# Side-chain swaps in an antibody Fv against a bacterial nuclear transport factor 2 family protein

The target was a bacterial nuclear transport factor 2 family protein, or possibly one domain of it.

Target sequence: MVQSNHPHAEAIEAAQQVLDDFMTAFNARDVKAWDATFNFPSVRLASGKMVIIRPGDHKAEMFGRGPLAEWDHSAWARRAVVHAGDDKVHLDTRFTRYRADGSVIGGFDSIYVITCEGGHWGVKIRSSYAP

Starting Fv, with heavy (HC) and light (LC) chains each numbered sequentially: VH: EVQLVQSGRGLVRPGGSLRLSCAASGFTFSDHAMSWVRQGPGMGLEWVSTIFSSNLYTYYVDSVKGRFTISRDNSKDTLFLHMTSLRAEDTAVYYCAKVSGRFSPLNAFDSWGQGTLVTVSS VL: DIVMTQSPSTLSASVGDRVTITCRASQSVDNSLAWYQQKPGKAPKLLMYKTSKLETGVPSRFSGSGSGTEFTLTISSLQTDDFATYYCQKRDLFRYTFGPGTKVEIK

In silico complex, binder last:
């Protein structure tokens, strides 16, 4: 599109804000706020599994368990826009998980797809790479 | 031009109820999150509540949770704040405000109503 | 739970002075800080957003900077129209917190 009035700039800004809120809500263990950063049904592809996430599937009990047992907080290390349209943005992402003492648990690369649906920007798809 | 026109002033007794309204024009109301911000006499600004562009997500300052309800009617371009169990410390000028950003709320309040004085007094 | 402070609480200055107002956050914040001007009996007016971006129609004598926990608003040459109270404001998720305000008065 040659006629740029920055429509993609608005979508990119909205998508980056969604990922800021996503990380802040997750670090705060605030499920209500975290859910507000999704467009449901939301798809997560990781470790060869596709999981469809619906409202109510995220539970506060997930924190402090399993892969989050030693987890204290995460931070974005990379959030690069790969493709953008007026209602969808693909981002190449990396986040790092930290323990309470600041030591690194690990880094996780993903593609995040953020969509605008019914006037709401949210995470629609996450395709993540192990551990 | 963006305009946010607030209705009436209110005088209520403690424990009473009041509903504020804010009529929007000059922008696509249903595209934007909206907020209420209040200012007590001689005091600074205090954020009260935010509603997303739909009624699905609402947020409140802790001091008003369970007493205040923010809502919107996108067919009439109108924002509301329903206040119950009012206390003396709720006495303030209440501003409606447009949150920056399309659809999802961003970081600032880019347009403000003229304010509505609410007095909670015996 | 972010606490915002501002310094000074009141500042006396003359037309032409360079004025600096400081806002501090209790936790490191991203680049989301906003500044507002309010005159007595009037609604607040957005001056700056994202720490350093001027809102449309705001004079270029206003500038903002900062990162982490400390942010400043600077008026390079104070004009008569600039005597007002100034508030910083931070977004944290879907909650907003204002600083207590800095009143700029005629010396």
């Amino acid at each position: 599109m040659v006629q740029s009035n920055h429509p993609h700039a608005e979508a990119i800004e909205a998508a980056q804000q969604v990922l800021d809120d996503f990380m802040t809500a997750f670090n705060a263990r605030d499920v209500k706020a975290w859910d507000a950063t999704f467009n449901f049904p939301s798809v997560r592809l990781a470790s060869g599994k596709m999981v469809i996430i619906r409202p109510g599937d995220h539970k506060a009990e997930m924190f402090g368990r399993g892969p989050l047992a030693e987890w204290d907080h995460s931070a974005w290390a990379r959030r690069a826009v790969v493709h953008a349209g007026d209602d969808k943005v693909h981002l190449d992402t990396r986040f790092t998980r930290y323990r309470a003492d600041g030591s690194v648990i690990g880094g996780f690369d993903s593609i995040y797809v953020i969509t605008c649906e019914g006037g709401h920007w949210g995470v629609k798809i996450r395709s993540s790479y192990a551990p | 031009e963006v305009q946010l026109v607030q209705s009436g002033r209110g005088l209520v007794r403690p424990g009473g109820s009041l509903r504020l309204s804010c009529a929007a024009s000059g922008f696509t109301f249903s595209d934007h999150a909206m907020s209420w911000v209040r200012q007590g006499p001689g005091m600074g600004l205090e954020w009260v509540s935010t509603i997303f562009s739909s009624n699905l997500y609402t947020y409140y300052v802790d001091s008003v949770k369970g007493r205040f309800t923010i809502s919107r009617d996108n067919s009439k371009d109108t924002l509301f704040l329903h206040m119950t169990s009012l206390r003396a410390e709720d006495t303030a000028v209440y501003y409606c405000a447009k949150v920056s950003g399309r659809f999802s709320p961003l970081n600032a309040f880019d347009s403000w109503g003229q304010g509505t004085l609410v007095t909670v007094s015996s | 739970d972010i606490v915002m402070t501002q310094s000074p609480s009141t500042l006396s200055a003359s037309v032409g002075d360079r004025v600096t107002i400081t806002c501090r956050a209790s936790q490191s914040v991203d680049n989301s800080l906003a500044w507002y001007q309010q005159k007595p009996g009037k609604a607040p007016k957005l001056l700056m957003y994202k720490t350093s971006k001027l809102e449309t129609g705001v004079p270029s004598r206003f500038s903002g900077s900062g990162s982490g926990t400390e942010f400043t608003l600077t008026i390079s040459s104070l004009q008569t129209d600039d005597f007002a109270t100034y508030y910083c404001q931070k977004r944290d998720l879907f909650r907003y917190t204002f600083g207590p305000g800095t009143k700029v008065e005629i010396k």

Every structure and outcome here reflects a computer prediction, and none was measured in the lab.

Variant 1. The first swap was HC Tyr59Phe, in CDR-H2, where the tyrosine only grazed the target's helical residues Lys32, Ala33 and Ala36. Predicted binding went up sharply, and this variant became the current lead. The phenylalanine settled against those same residues. HC Phe52 reached target Ala36, HC Tyr57 met Asp35, and the HC Thr58 backbone hydrogen-bonded to Lys32. HC Leu106 lost target Glu13, while LC Asp30 no longer sat near the like-charged Asp20. Removing the hydroxyl probably let the ring lie closer to a nonpolar patch of alanine methyls and lysine methylenes.

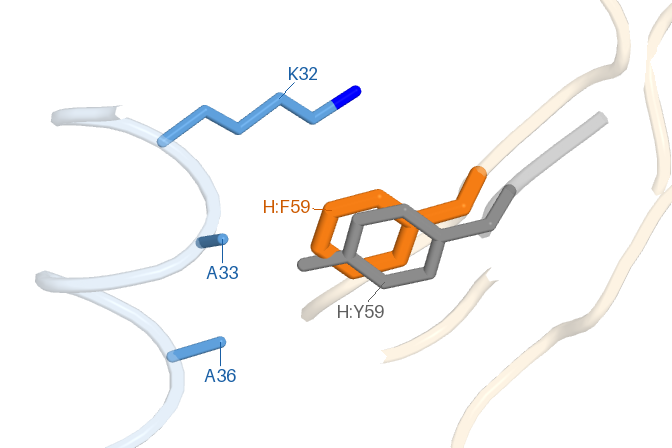
HC Tyr59Phe is shown with the old side chain in gray, the new one in orange, and target Lys32, Ala33 and Ala36 in blue. In every panel, a dashed line is a polar contact in that particular model; the text follows the consensus of the predictions, so the two can differ.

Variant 2. HC Phe59Leu replaced the ring lying against target Lys32, Ala33 and Ala36 with a branched aliphatic group. Bearing this swap, the binder was predicted to bind far less strongly, so Phe59 stayed. Leucine made no lasting contact, the pose shifted, and both the HC Phe52 contact with Ala36 and the HC Thr58 bond to Lys32 disappeared. Hydrophobicity alone was evidently not enough: the site seemed to favor a broad, flat ring without a polar tip.

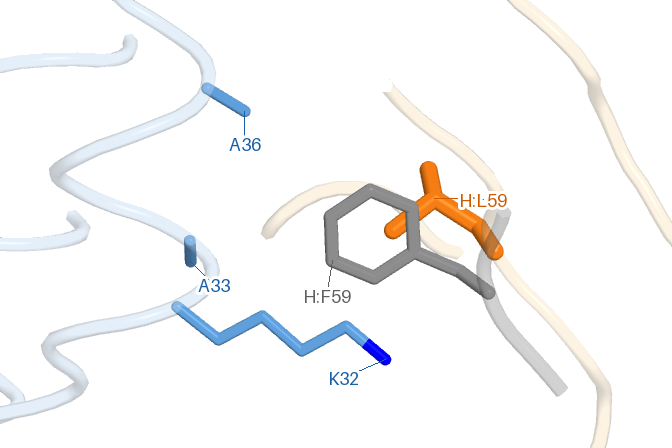
HC Phe59Leu is shown with target Lys32, Ala33 and Ala36.

Variant 3. HC Phe52Gln changed a CDR-H2 ring that rested on target Ala36 and His120. Against the current lead, the predicted outcome was a wash, and the swap was not kept. Glutamine only brushed His120, and LC Phe94 lost target Asp21, but HC Ser54 gained Gly118 and HC Tyr57 gained Lys32. These new contacts may have offset the losses.

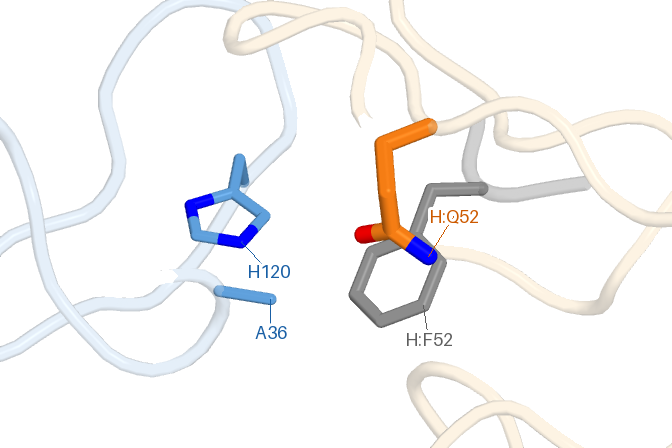
HC Phe52Gln is shown with target Ala36 and His120.

Variant 4. HC Ser104Tyr enlarged a CDR-H3 residue that had only slight contact with target Trp121. Predicted affinity went up, and this variant became the current lead, carrying HC Tyr59Phe + Ser104Tyr. The tyrosine lay against target Gln17, Val18, Asp21, His120 and Trp121 and hydrogen-bonded to Asp21. HC Arg102 also gained contact and a salt bridge with target Glu10, and HC Phe103 formed a backbone-to-backbone hydrogen bond with Trp121. The ring probably filled space between helix and strand that serine left empty, with an acidic partner available for its hydroxyl.

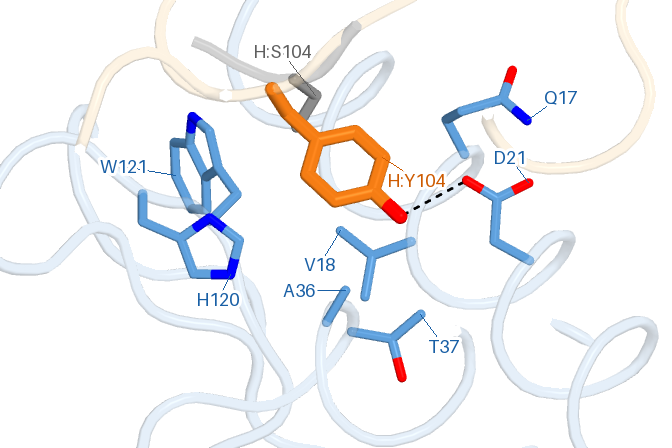
HC Ser104Tyr is shown with target Gln17, Val18, Asp21, Ala36, Thr37, His120 and Trp121.

Variant 5. LC Phe94Val shrank a CDR-L3 residue that contacted target Asp21, Ala33 and Ala36. Built into the current lead, the swap preserved predicted binding and was not carried forward. Valine kept only a glancing contact with Asp21, while HC Asn107 gained a hydrogen bond to target Gln17. Either the ring contributed little or the new bond made up for it.

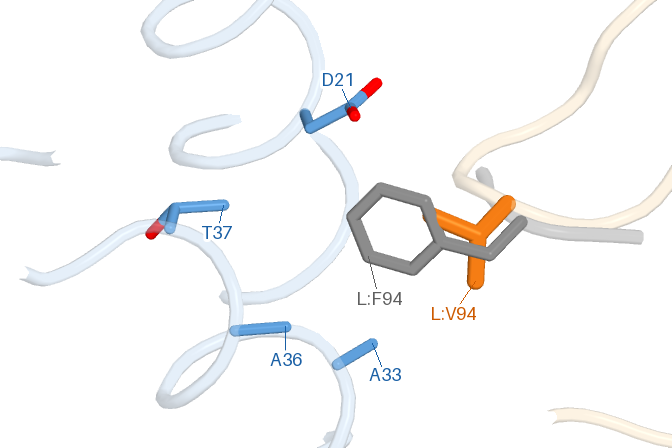
LC Phe94Val is shown with target Asp21, Ala33, Ala36 and Thr37.

Variant 6. HC Tyr104Gly removed the side chain that bridged the target's Gln17, Val18 and Asp21 to its His120 and Trp121. Following this swap, the binder was expected to bind less tightly, and Tyr104 was retained. Glycine had no stable contact, and the pose moved. HC Phe103 lost target Cys116 and Gly119, and HC Ser53 switched its hydrogen bond from the Gly119 backbone to that of Gly118. New contacts from HC Asp31 to Gly119 and HC Ser54 to the Glu117 backbone did not compensate. Together with the serine result, this suggested that the tyrosine anchored CDR-H3, though glycine's flexibility may also have mattered.

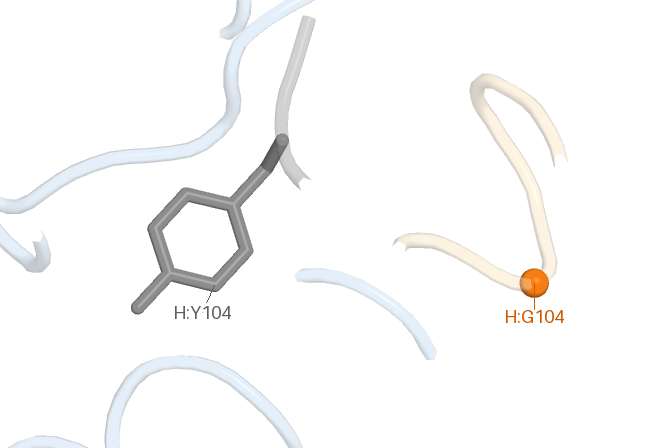
HC Tyr104Gly is shown with the old binder laid onto the new pose, and no target residue is close enough to be drawn.

Variant 7. HC Thr58Val altered a CDR-H2 residue whose backbone hydrogen-bonded to target Lys32. Predicted binding stayed put, as did the current lead. Valine made the same bond, presumably because a main-chain interaction had no need of the threonine hydroxyl.

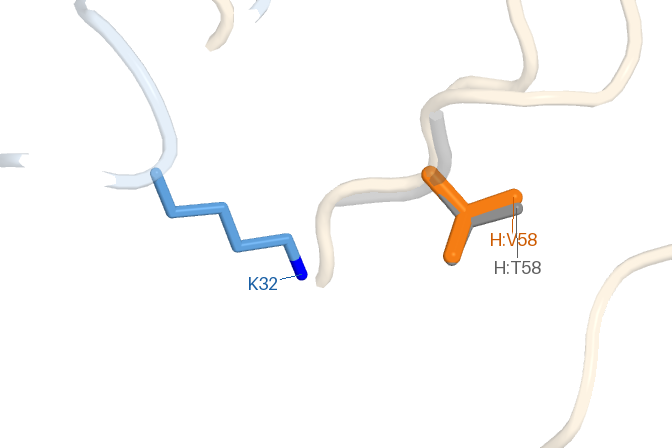
HC Thr58Val is shown with target Lys32.

Variant 8. HC Arg102Leu removed the CDR-H3 charge that lay against target Glu10 and formed a salt bridge with it. With leucine there, the binder's predicted strength was essentially unchanged, and the swap was set aside. Leucine still contacted Glu10 and gained a backbone hydrogen bond to target Trp121, while HC Tyr57 reached His120. The salt bridge appeared dispensable, perhaps because water competes well for charged groups.

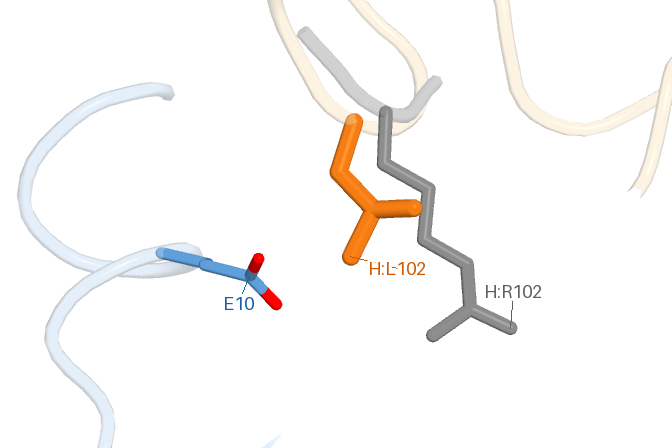
HC Arg102Leu is shown with target Glu10.

Variant 9. HC Ser53Pro replaced a CDR-H2 residue that hydrogen-bonded to the backbone of target Gly119. The computed result was roughly a tie with the current lead, which kept its serine. Proline, which cannot donate a hydrogen bond, only skimmed Gly119, and HC Asn107 picked up a bond to target Gln17. The serine's bond was probably minor or readily replaced.

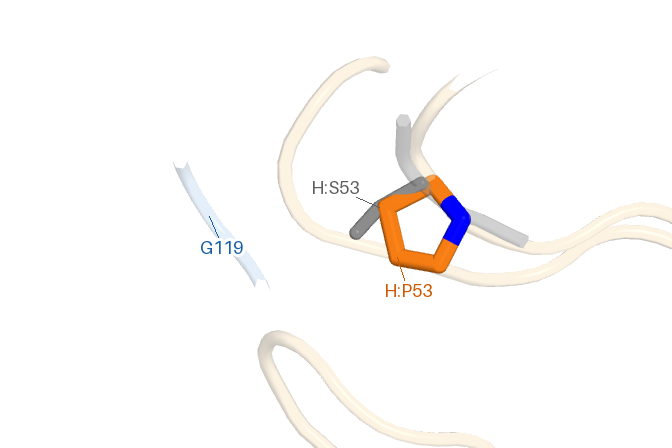
HC Ser53Pro is shown with target Gly119.

Variant 10. HC Tyr57Phe took the hydroxyl from a CDR-H2 residue that rested on target Asp35 and Ala36 and hydrogen-bonded to the Asp35 backbone. Predicted affinity stayed about the same, so Tyr57 remained. Phenylalanine lost the bond, kept the packing and added target His120. Unlike at HC position 59, the hydroxyl had a partner here, which may be why removing it brought no benefit.

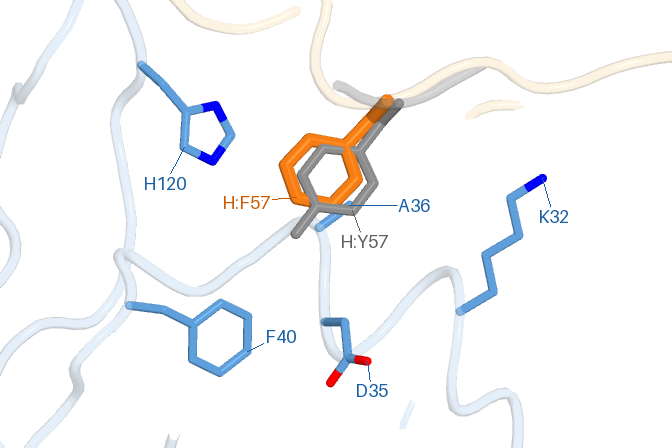
HC Tyr57Phe is shown with target Lys32, Asp35, Ala36, Phe40 and His120.

Variant 11. LC Leu93Ile moved the branch point of a CDR-L3 side chain lying against target Asp21, Thr24 and Ala25. Introduced into the current lead, it maintained modelled binding and was not adopted. Isoleucine held those contacts and added target Ala33. This stretch of helix seemed to accept either isomer.

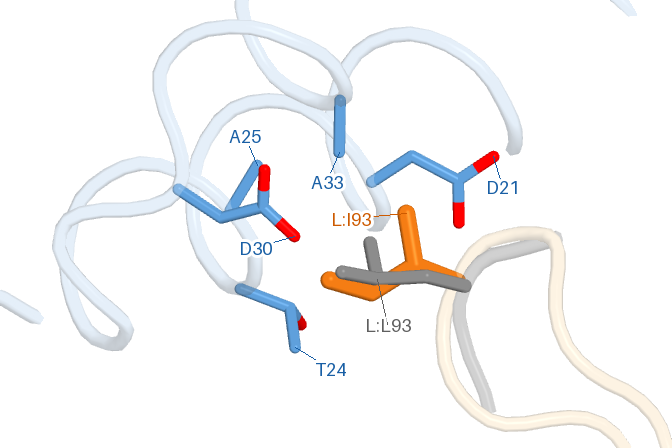
LC Leu93Ile is shown with target Asp21, Thr24, Ala25, Asp30 and Ala33.

Variant 12. HC Thr58Ile put a larger, nonpolar side chain on the residue whose backbone bonded to target Lys32. Afterward, the binder was expected to bind about as tightly as the current lead, which kept Thr58. The bond survived, and HC Tyr57 gained target His120. As with valine, the main chain appeared to do the work, although all the residues tried here were β-branched.

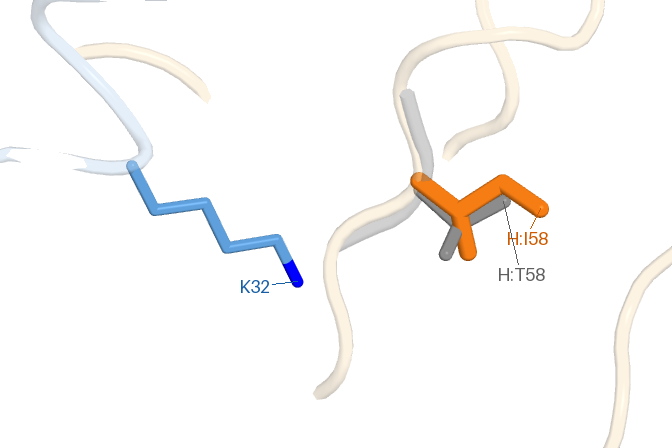
HC Thr58Ile is shown with target Lys32.

Variant 13. LC Phe94Leu exchanged the ring touching target Asp21, Ala33 and Ala36 for a medium-sized aliphatic group. Predicted binding held level, and Phe94 stayed. Leucine retained Asp21 and Ala33 but lost Ala36, while LC Leu93 gained Ala33. Since valine was also tolerated, this position probably did not require an aromatic ring.

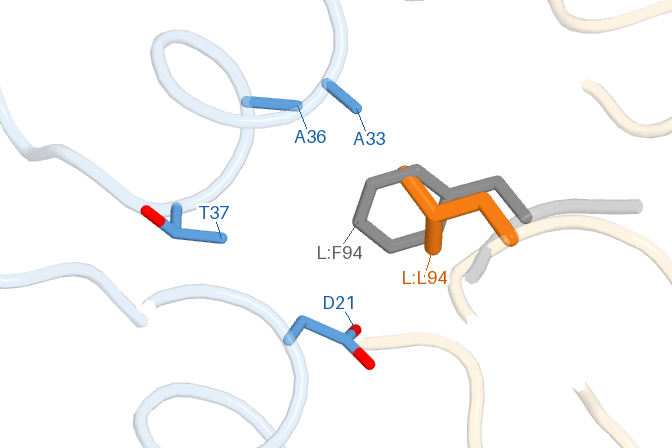
LC Phe94Leu is shown with target Asp21, Ala33, Ala36 and Thr37.

Variant 14. HC Tyr57Val shortened the residue that lay on target Asp35 and Ala36 and bonded to the Asp35 backbone. Carrying valine, the binder was predicted to bind with much the same strength, and the current lead stood. Valine made only faint contact with target Lys32 and Ala36. Taken with the phenylalanine result, this implied that neither hydroxyl nor ring was essential here.

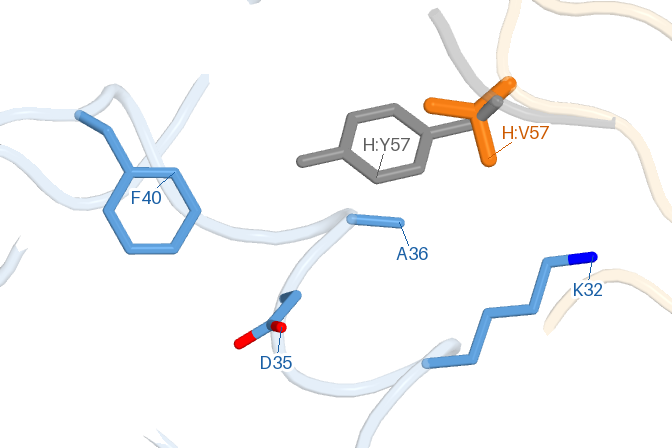
HC Tyr57Val is shown with target Lys32, Asp35, Ala36 and Phe40.

Variant 15. HC Arg102Lys put a different positive group on the residue salt-bridged to target Glu10. The predicted outcome was neither a gain nor a loss relative to the current lead, so Arg102 remained. Lysine made no salt bridge and only brushed target Glu10, Ala14 and Trp121. Like leucine, it suggested that the charge pair added little.

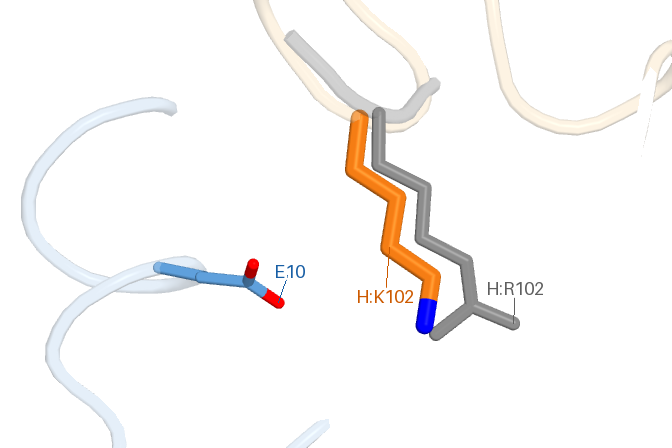
HC Arg102Lys is shown with target Glu10.

The best design overall was variant 4, HC Tyr59Phe + Ser104Tyr. It was predicted to bind far better than the starting Fv, and its interface was modelled with confidence.

Final sequence: VH: EVQLVQSGRGLVRPGGSLRLSCAASGFTFSDHAMSWVRQGPGMGLEWVSTIFSSNLYTFYVDSVKGRFTISRDNSKDTLFLHMTSLRAEDTAVYYCAKVSGRFYPLNAFDSWGQGTLVTVSS VL: DIVMTQSPSTLSASVGDRVTITCRASQSVDNSLAWYQQKPGKAPKLLMYKTSKLETGVPSRFSGSGSGTEFTLTISSLQTDDFATYYCQKRDLFRYTFGPGTKVEIK

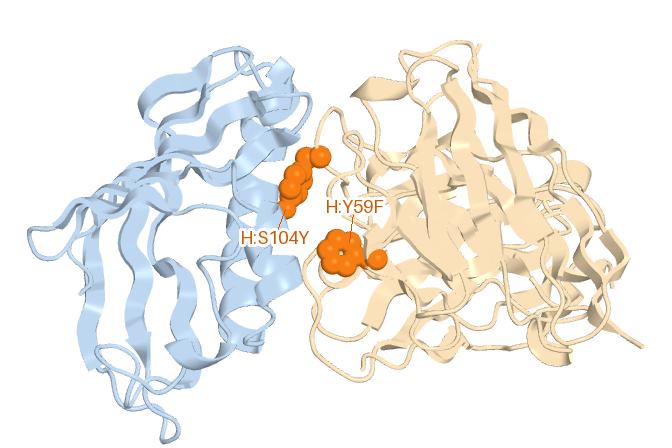
The whole final complex is shown with the target in pale blue, the binder in pale orange, and the side chains that differ from the start as orange spheres.

The predictions favored two aromatic anchors. At HC 59, the target's Lys32, Ala33 and Ala36 patch suited phenylalanine over tyrosine or leucine. At HC 104, they favored a tyrosine reaching from target Gln17 and Val18 to His120 and Trp121 and hydrogen-bonding to Asp21. The choices to avoid were a hydroxyl or leucine at the first site and serine or glycine at the second, with leucine and glycine each shifting the pose.

HC 52, 53, 57, 58 and 102 and LC 93 and 94 tolerated the single swaps tried, without a predicted gain. HC Phe103 and Leu106 also contacted the target, and LC Lys50 and Arg91 formed salt bridges with its Glu13 and Asp21, but these residues were never varied, so their importance remained untested.